Biochemist: What surface does this minibinder cover on its target, a hydrogenase maturation protease from Erythrobacteraceae?

The target sequence: MNAPHSLLVLAIGNPDRGDDAAAWEVATTLDGLLPESTALLRSSGDFLSMLDQWQQFDAMICIDAAAPQGNPGKISRFDIAAGPLPTSLDALSSHAFGLGQSIALAKRLGFAPARIVVYAIEGENFAVGEPLSQGVAAAVMPASKAILSEAKRLSEGKLDA

The 63-residue starting binder: LNAAEIKSLLADLKVMVRDAHREFGRLAKRRGRPPTPAERRKFFQDLIDDQVDHARAVKRANA

This is the structural model for those sequences.
């Protein structure tokens, strides 16, 4: 029963920087609940260290904090189809080396999974040592439920064998 | 590119991205202000494109 993982859930953030911890809190909520064929990894945004590992997976769900835009805790879903990456994805990310650049590189090198979905949780306060803001903390469970539902759908297609 | 060339490329890019603070410091001095988020994203995109294109050009020249 050691089939390769077909789905990667990648939680991107920094637990020491306020709302930048949101994705890791979602990952904590998902721990033990994801389908067996799913890998759950946390990253602080060093995508280049793991980029060649992405080719092992048929699909990837990314969880990231978004820069403040007045709606803390707002959850946005981006389905990254073949073709150009949306520039708005890079504008939303709070990380210096953006997720969008990493996905574009993976596509150029042949490492990109066929299905990539990004869940962005809008943050409010990214100060060092701050806890999750109230609005972002309230978004953790709804985001977790949405991601779990998506992971189950993607993994059910892999278990029919 | 083969697997060894890709690993070398990713290792080189990782170092360059980690060292980007020095590059941003040099940009800030020239411009009298720190780079914007958009300028940082462009810097990284240009860095990636340049390194991938260079690696492919070297492979073609040596083929």
């Amino acid at each position: 029963m050691n089939a390769p993982h077909s789905l990667l859930v990648l939680a991107i953030g920094n637990p020491d920087r306020g709302d930048d911890a949101a994705a890791w809190e979602v990952a904590t909520t998902l721990d033990g609940l994801l389908p067996e064929s799913t890998a759950l990894l946390r990253s602080s945004g060093d995508f280049l260290s793991m980029l060649d590992q992405w080719q092992q997976f048929d699909a990837m769900i990314c969880i990231d904090a978004a820069a403040p835009q007045g709606n803390p805790g707002k959850i946005s879903r981006f389905d990254i189809a073949a073709g150009p990456l949306p520039t708005s994805l890079d504008a939303l990310s709070s990380h210096a080396f953006g997720l969008g650049q990493s996905i574009a590189l993976a596509k150029r090198l042949g490492f990109a999974p066929a299905r990539i979905v990004v869940y962005a949780i809008e943050g409010e306060n990214f100060a060092v040592g701050e806890p999750l803001s109230q609005g972002v903390a309230a978004a953790v469970m709804p985001a977790s439920k949405a991601i779990l539902s998506e992971a189950k759908r993607l993994s059910e297609g892999k278990l029919d064998a | 590119l083969n697997a060894a060339e890709i690993k070398s490329l990713l290792a080189d890019l990782k170092v360059m991205v980690r060292d980007a603070h020095r590059e941003f410091g040099r940009l800030a001095k020239r411009r009298g202000r720190p780079p914007t988020p958009a300028e940082r994203r462009k810097f990284f995109q240009d860095l990636i494109d340049d390194q991938v294109d260079h690696a492919r050009a070297v492979k073609r020249a040596n083929a």

Structural biologist: Two binder helices lie across a greasy patch, including target L48, F97, L105 and L109, with target D46 and R108 supplying charges. Every structure and effect on binding here is a computational judgement, not a measurement.

Biochemist: Binder I6, in helix 1, rests against target F111. What does I6Q do to the interaction?

Structural biologist: It is predicted to loosen it. No reliable pose emerges, perhaps because a polar amide replaces isoleucine poorly.

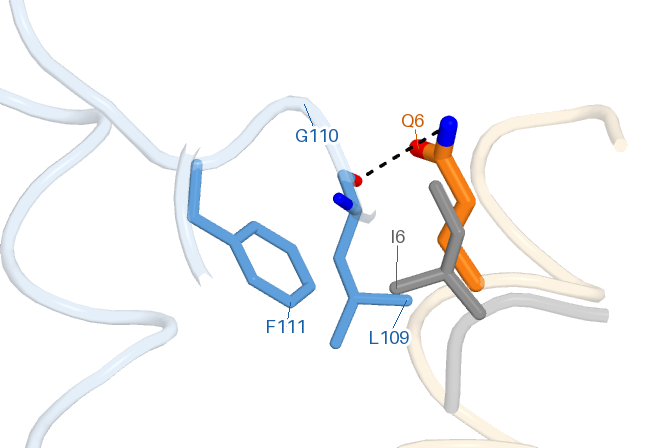
I6Q near target L109, G110 and F111, with the old side chain gray, the new orange and target residues blue. Only one of the repeated predictions is pictured each time, with dashes for its possible hydrogen bonds; the text goes by what most predictions agree on, which may be fewer bonds.

Biochemist: Before I order I6W, facing that same F111, does it hurt binding?

Structural biologist: Yes, predicted binding suffers, and the placement is again uncertain. Greasiness alone seems insufficient; isoleucine's compact shape may matter.

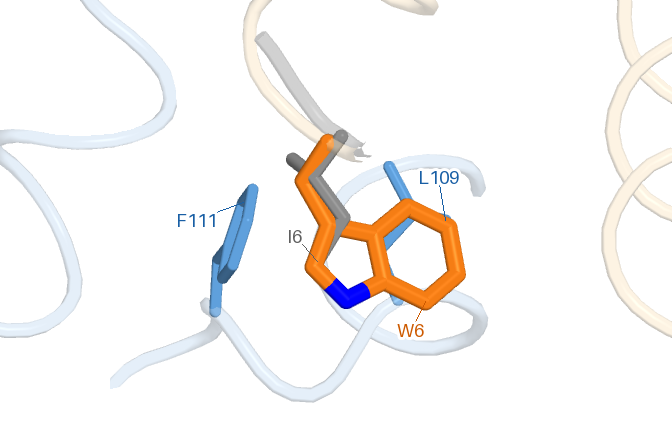
I6W with target L109 and F111.

Biochemist: Binder K7 only grazes target D52. Does K7R favour binding or disfavour it?

Structural biologist: Neither, in the prediction. Arginine keeps the charge but finds no lasting partner.

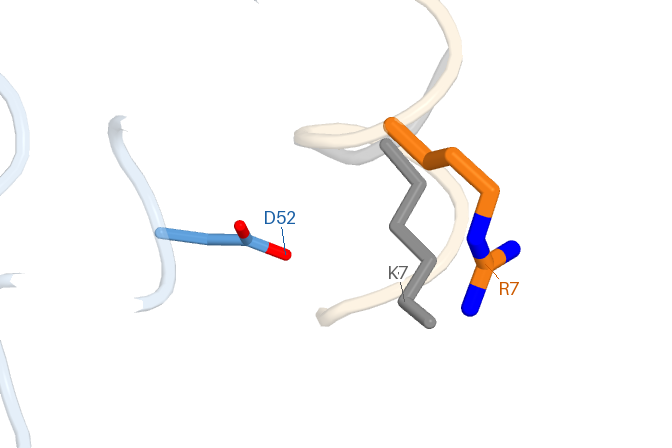
K7R with target D52.

Biochemist: Binder I48, in helix 2, sits against target F97 and L105. Is I48M a downgrade?

Structural biologist: No, a predicted lateral move. Methionine keeps those contacts and reaches target A104, probably flexing to fit.

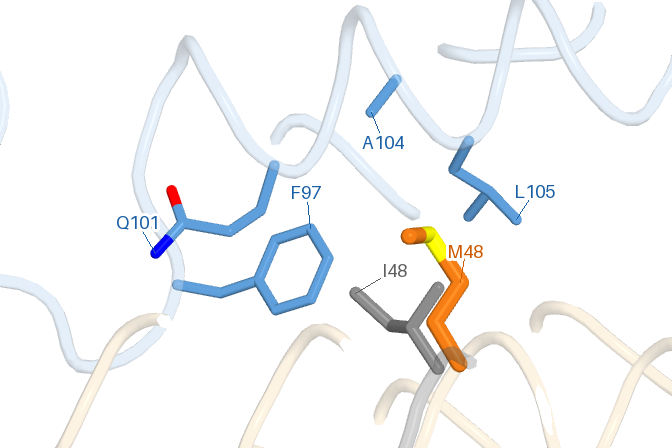
I48M with target F97, Q101, A104 and L105.

Biochemist: Binder Q45 has no persistent target contact. Do we lose affinity with Q45H?

Structural biologist: No, computed affinity holds. Histidine just brushes target Q101 and A104, apparently too lightly to matter.

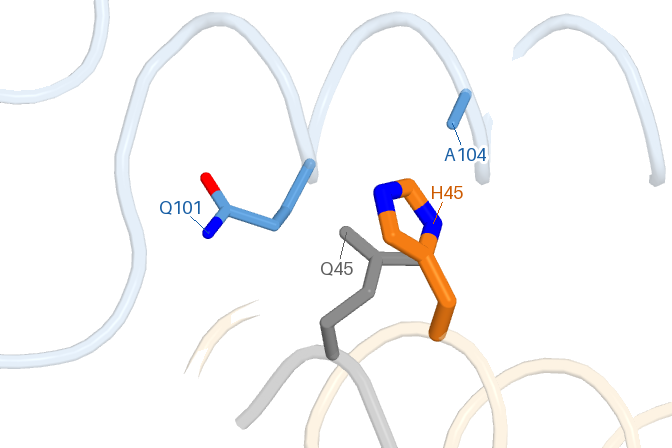
Q45H with target Q101 and A104.

Biochemist: Binder R56 hydrogen-bonds to the backbone of target R108, despite their like charges. Better or worse after R56S?

Structural biologist: Worse, in the prediction, with no dependable pose. Serine is presumably too short to reach that backbone.

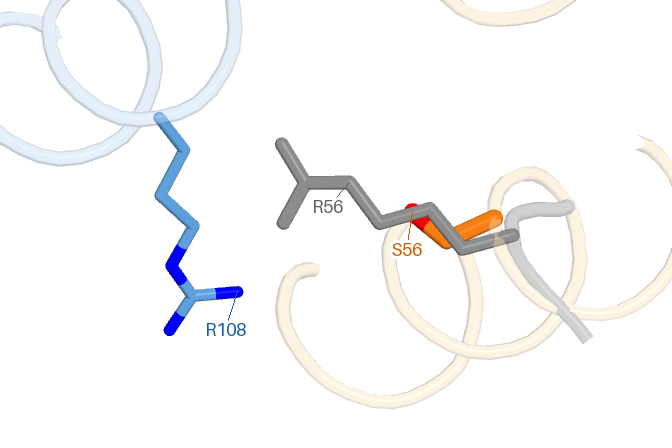
R56S with target R108.

Biochemist: Binder F44, in helix 2, leans on target A96 and F97. Say what F44H does to the interaction.

Structural biologist: It is predicted to tighten it greatly, and this variant becomes the parent. H44 packs against target Q101 and hydrogen-bonds to it. The binder resettles: its I6 meets target D52, its K7 forms a salt bridge there, and its Q51 reaches target L105. Binder R41 leaves target D90, and binder I48 leaves F97. A ring capable of hydrogen bonding may anchor this arrangement.

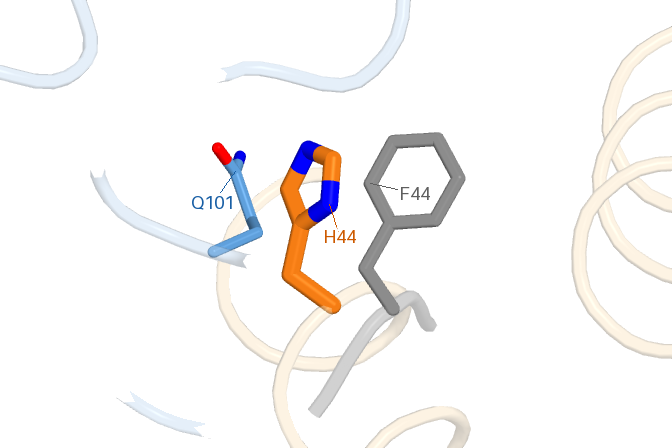
F44H with target Q101, the old binder superimposed on the new pose.

Biochemist: So binder Q51 now touches target L105. Would ordering Q51N cost us binding?

Structural biologist: Yes, predicted binding suffers badly, and no convincing pose remains. Asparagine is one carbon shorter and probably offers too little nonpolar reach.

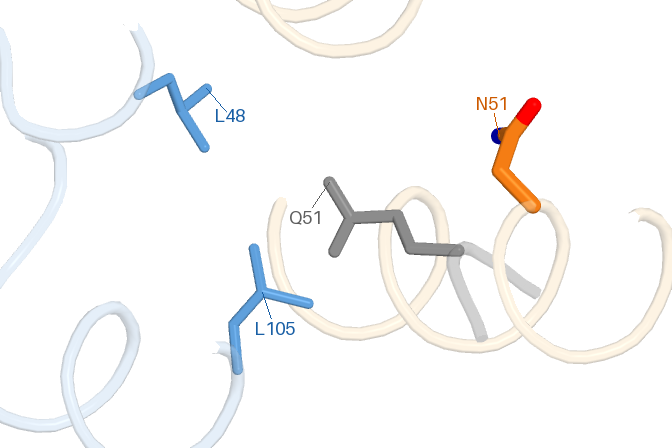
Q51N with target L48 and L105.

Biochemist: Binder L10, in helix 1, nestles against target L51 and D52. Does L10V favour binding?

Structural biologist: It disfavours modelled binding. Valine contacts target L48 instead, and binder K7 loses its salt bridge to D52. Valine may be too small to fill the space.

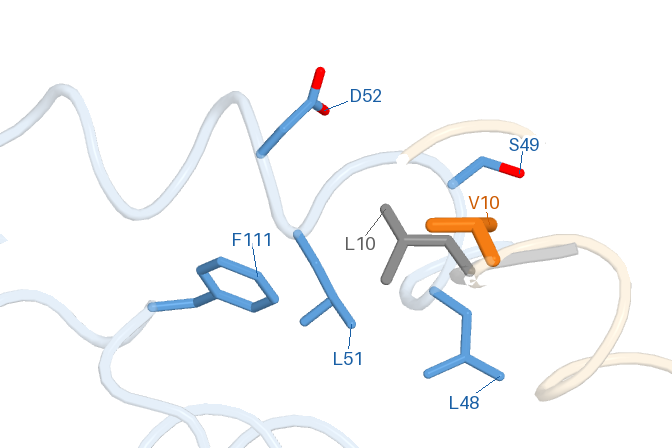
L10V with target L48, S49, L51, D52 and F111.

Biochemist: In this parent, binder I48 rests on target L105. Should I48F be considered a downgrade?

Structural biologist: Yes, a large predicted downgrade. The ring touches target A104, L105 and R108, but binder D49 loses its salt bridge to R108 and binder V17 loses target F97. Its rigid bulk probably displaces those contacts.

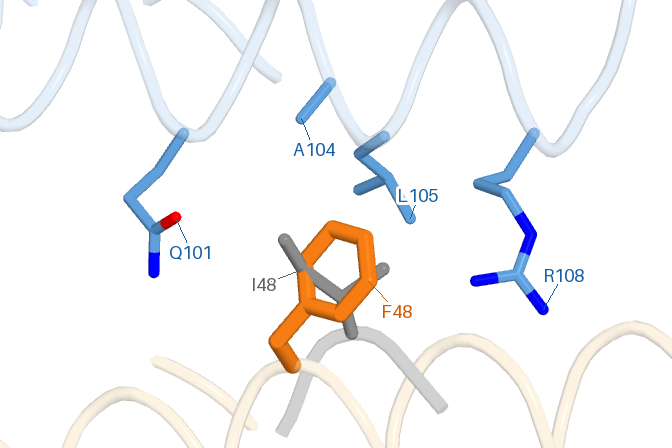
I48F with target Q101, A104, L105 and R108.

Biochemist: Back to binder Q51, against target L105. If we make Q51M, do we lose affinity?

Structural biologist: No, we gain predicted affinity, and the mutation joins F44H in the parent. M51 contacts target L48, F97 and L105. Binder L47 now meets F97, while binder I48 regains F97 and adds target Q101. A long nonpolar chain seems to knit the greasy patch together, consistent with asparagine's result.

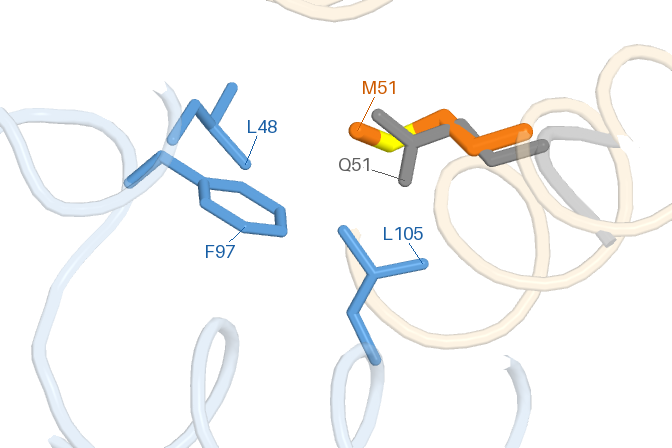
Q51M with target L48, F97 and L105.

Biochemist: Binder L10 still lies against target L51 and D52. Would it bind better or worse after L10E?

Structural biologist: Worse, by prediction. Glutamate touches target L48, S49 and L51 and hydrogen-bonds to the backbone of L51 and D52, while binder A55 reaches target L109. Burying a negative charge beside D52 likely outweighs those gains.

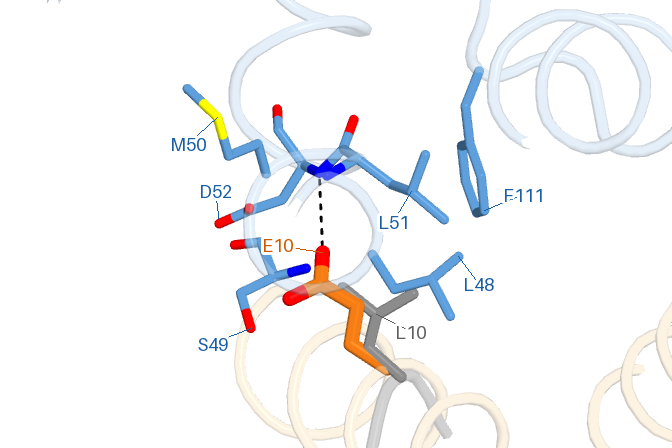
L10E with target L48, S49, M50, L51, D52 and F111.

Biochemist: Binder L13, in helix 1, skims target L48, L105 and L109. What does L13D do?

Structural biologist: The predicted interaction loosens sharply, leaving no trustworthy pose. Such light contacts hardly explain that, but a charge among leucines is probably costly, and L13 may also support the binder's fold.

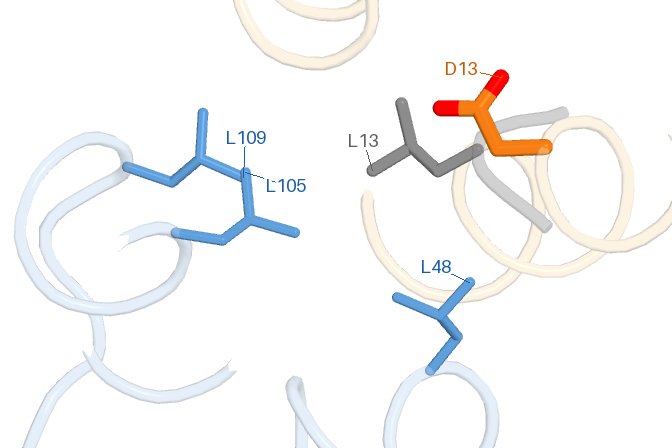
L13D with target L48, L105 and L109.

Biochemist: Before L10I goes on the order sheet, does changing that leucine beside target L51 and D52 hurt?

Structural biologist: No, it is predicted to be essentially neutral, so the parent keeps leucine. Isoleucine retains D52 but not L51, and binder A55 meets target L109. Matching leucine's size and greasiness seems sufficient.

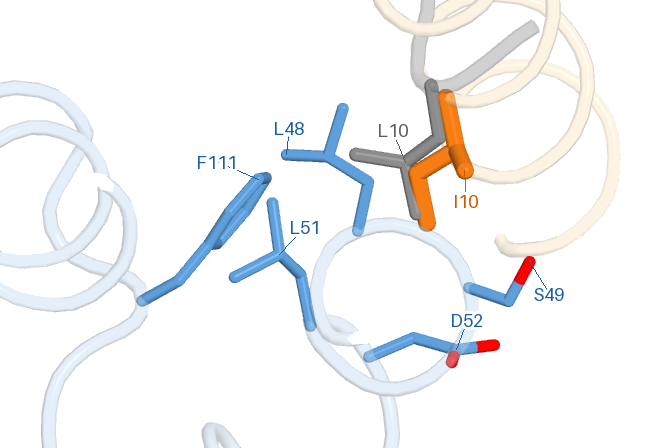
L10I with target L48, S49, L51, D52 and F111.

Biochemist: And L10F, at that same spot by target L51 and D52: favourable or unfavourable?

Structural biologist: Unfavourable for computed binding. Phenylalanine keeps both and adds target L48 and F111, so lost contacts don't explain it. With valine also worse, the site seems to prefer a medium-sized aliphatic chain.

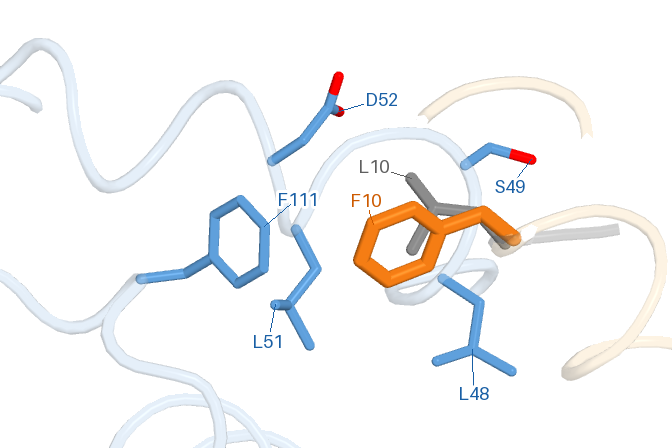
L10F with target L48, S49, L51, D52 and F111.

Biochemist: Binder K14 forms a salt bridge with target D46, touches L48 and hydrogen-bonds to S49. Is K14R a downgrade?

Structural biologist: No, a sideways step in the prediction. Arginine drops the S49 bond but keeps D46 and L48, which may matter more.

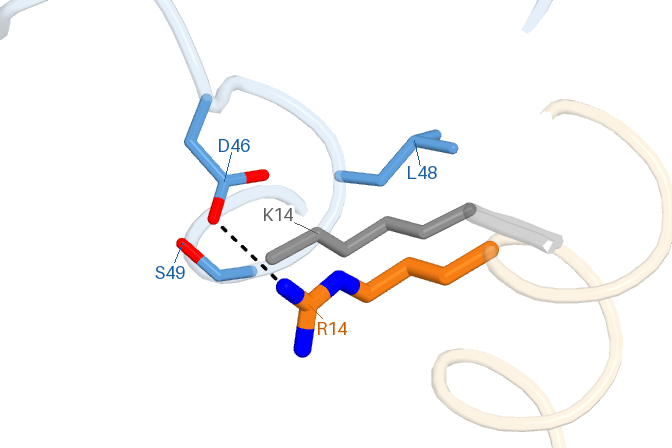
K14R with target D46, L48 and S49.

Biochemist: Which design comes out best overall?

Structural biologist: The one carrying F44H and Q51M. Its interface is confidently modelled, and its predicted binding is far better than the starting design's.

Its sequence: LNAAEIKSLLADLKVMVRDAHREFGRLAKRRGRPPTPAERRKFHQDLIDDMVDHARAVKRANA

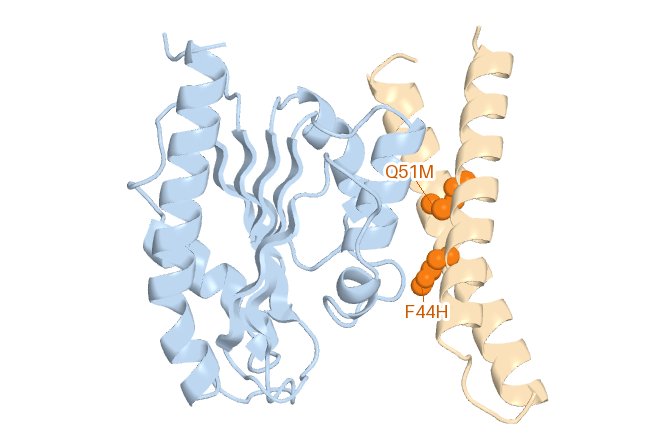
The final complex, target pale blue and binder pale orange, with side chains that differ from the start as orange spheres.

Biochemist: What does this target want from a binder?

Structural biologist: The predictions favour a snug nonpolar centre bordered by polar anchors. Binder V17, L47, I48, M51 and V52 together cover target L48, F97, L105 and L109. Position 51 does best with methionine's long greasy chain, 48 with isoleucine or methionine, and 10 with leucine or isoleucine.

Around them, the models favour histidine at binder 44 for target Q101, and lysine or arginine at 14 for target D46. Binder D49 pairs with target R108 and binder H21 hydrogen-bonds to the backbone of target A96, though neither was varied. Keep binder I6 and R56, although their replacements were assessed only in the starting design.

The predictions argue against acids at binder 10 and 13, the large aromatics tried at 6, 10 and 48, and shorter chains at 10, 51 and 56. Extra contacts alone are no reason to expect tighter binding.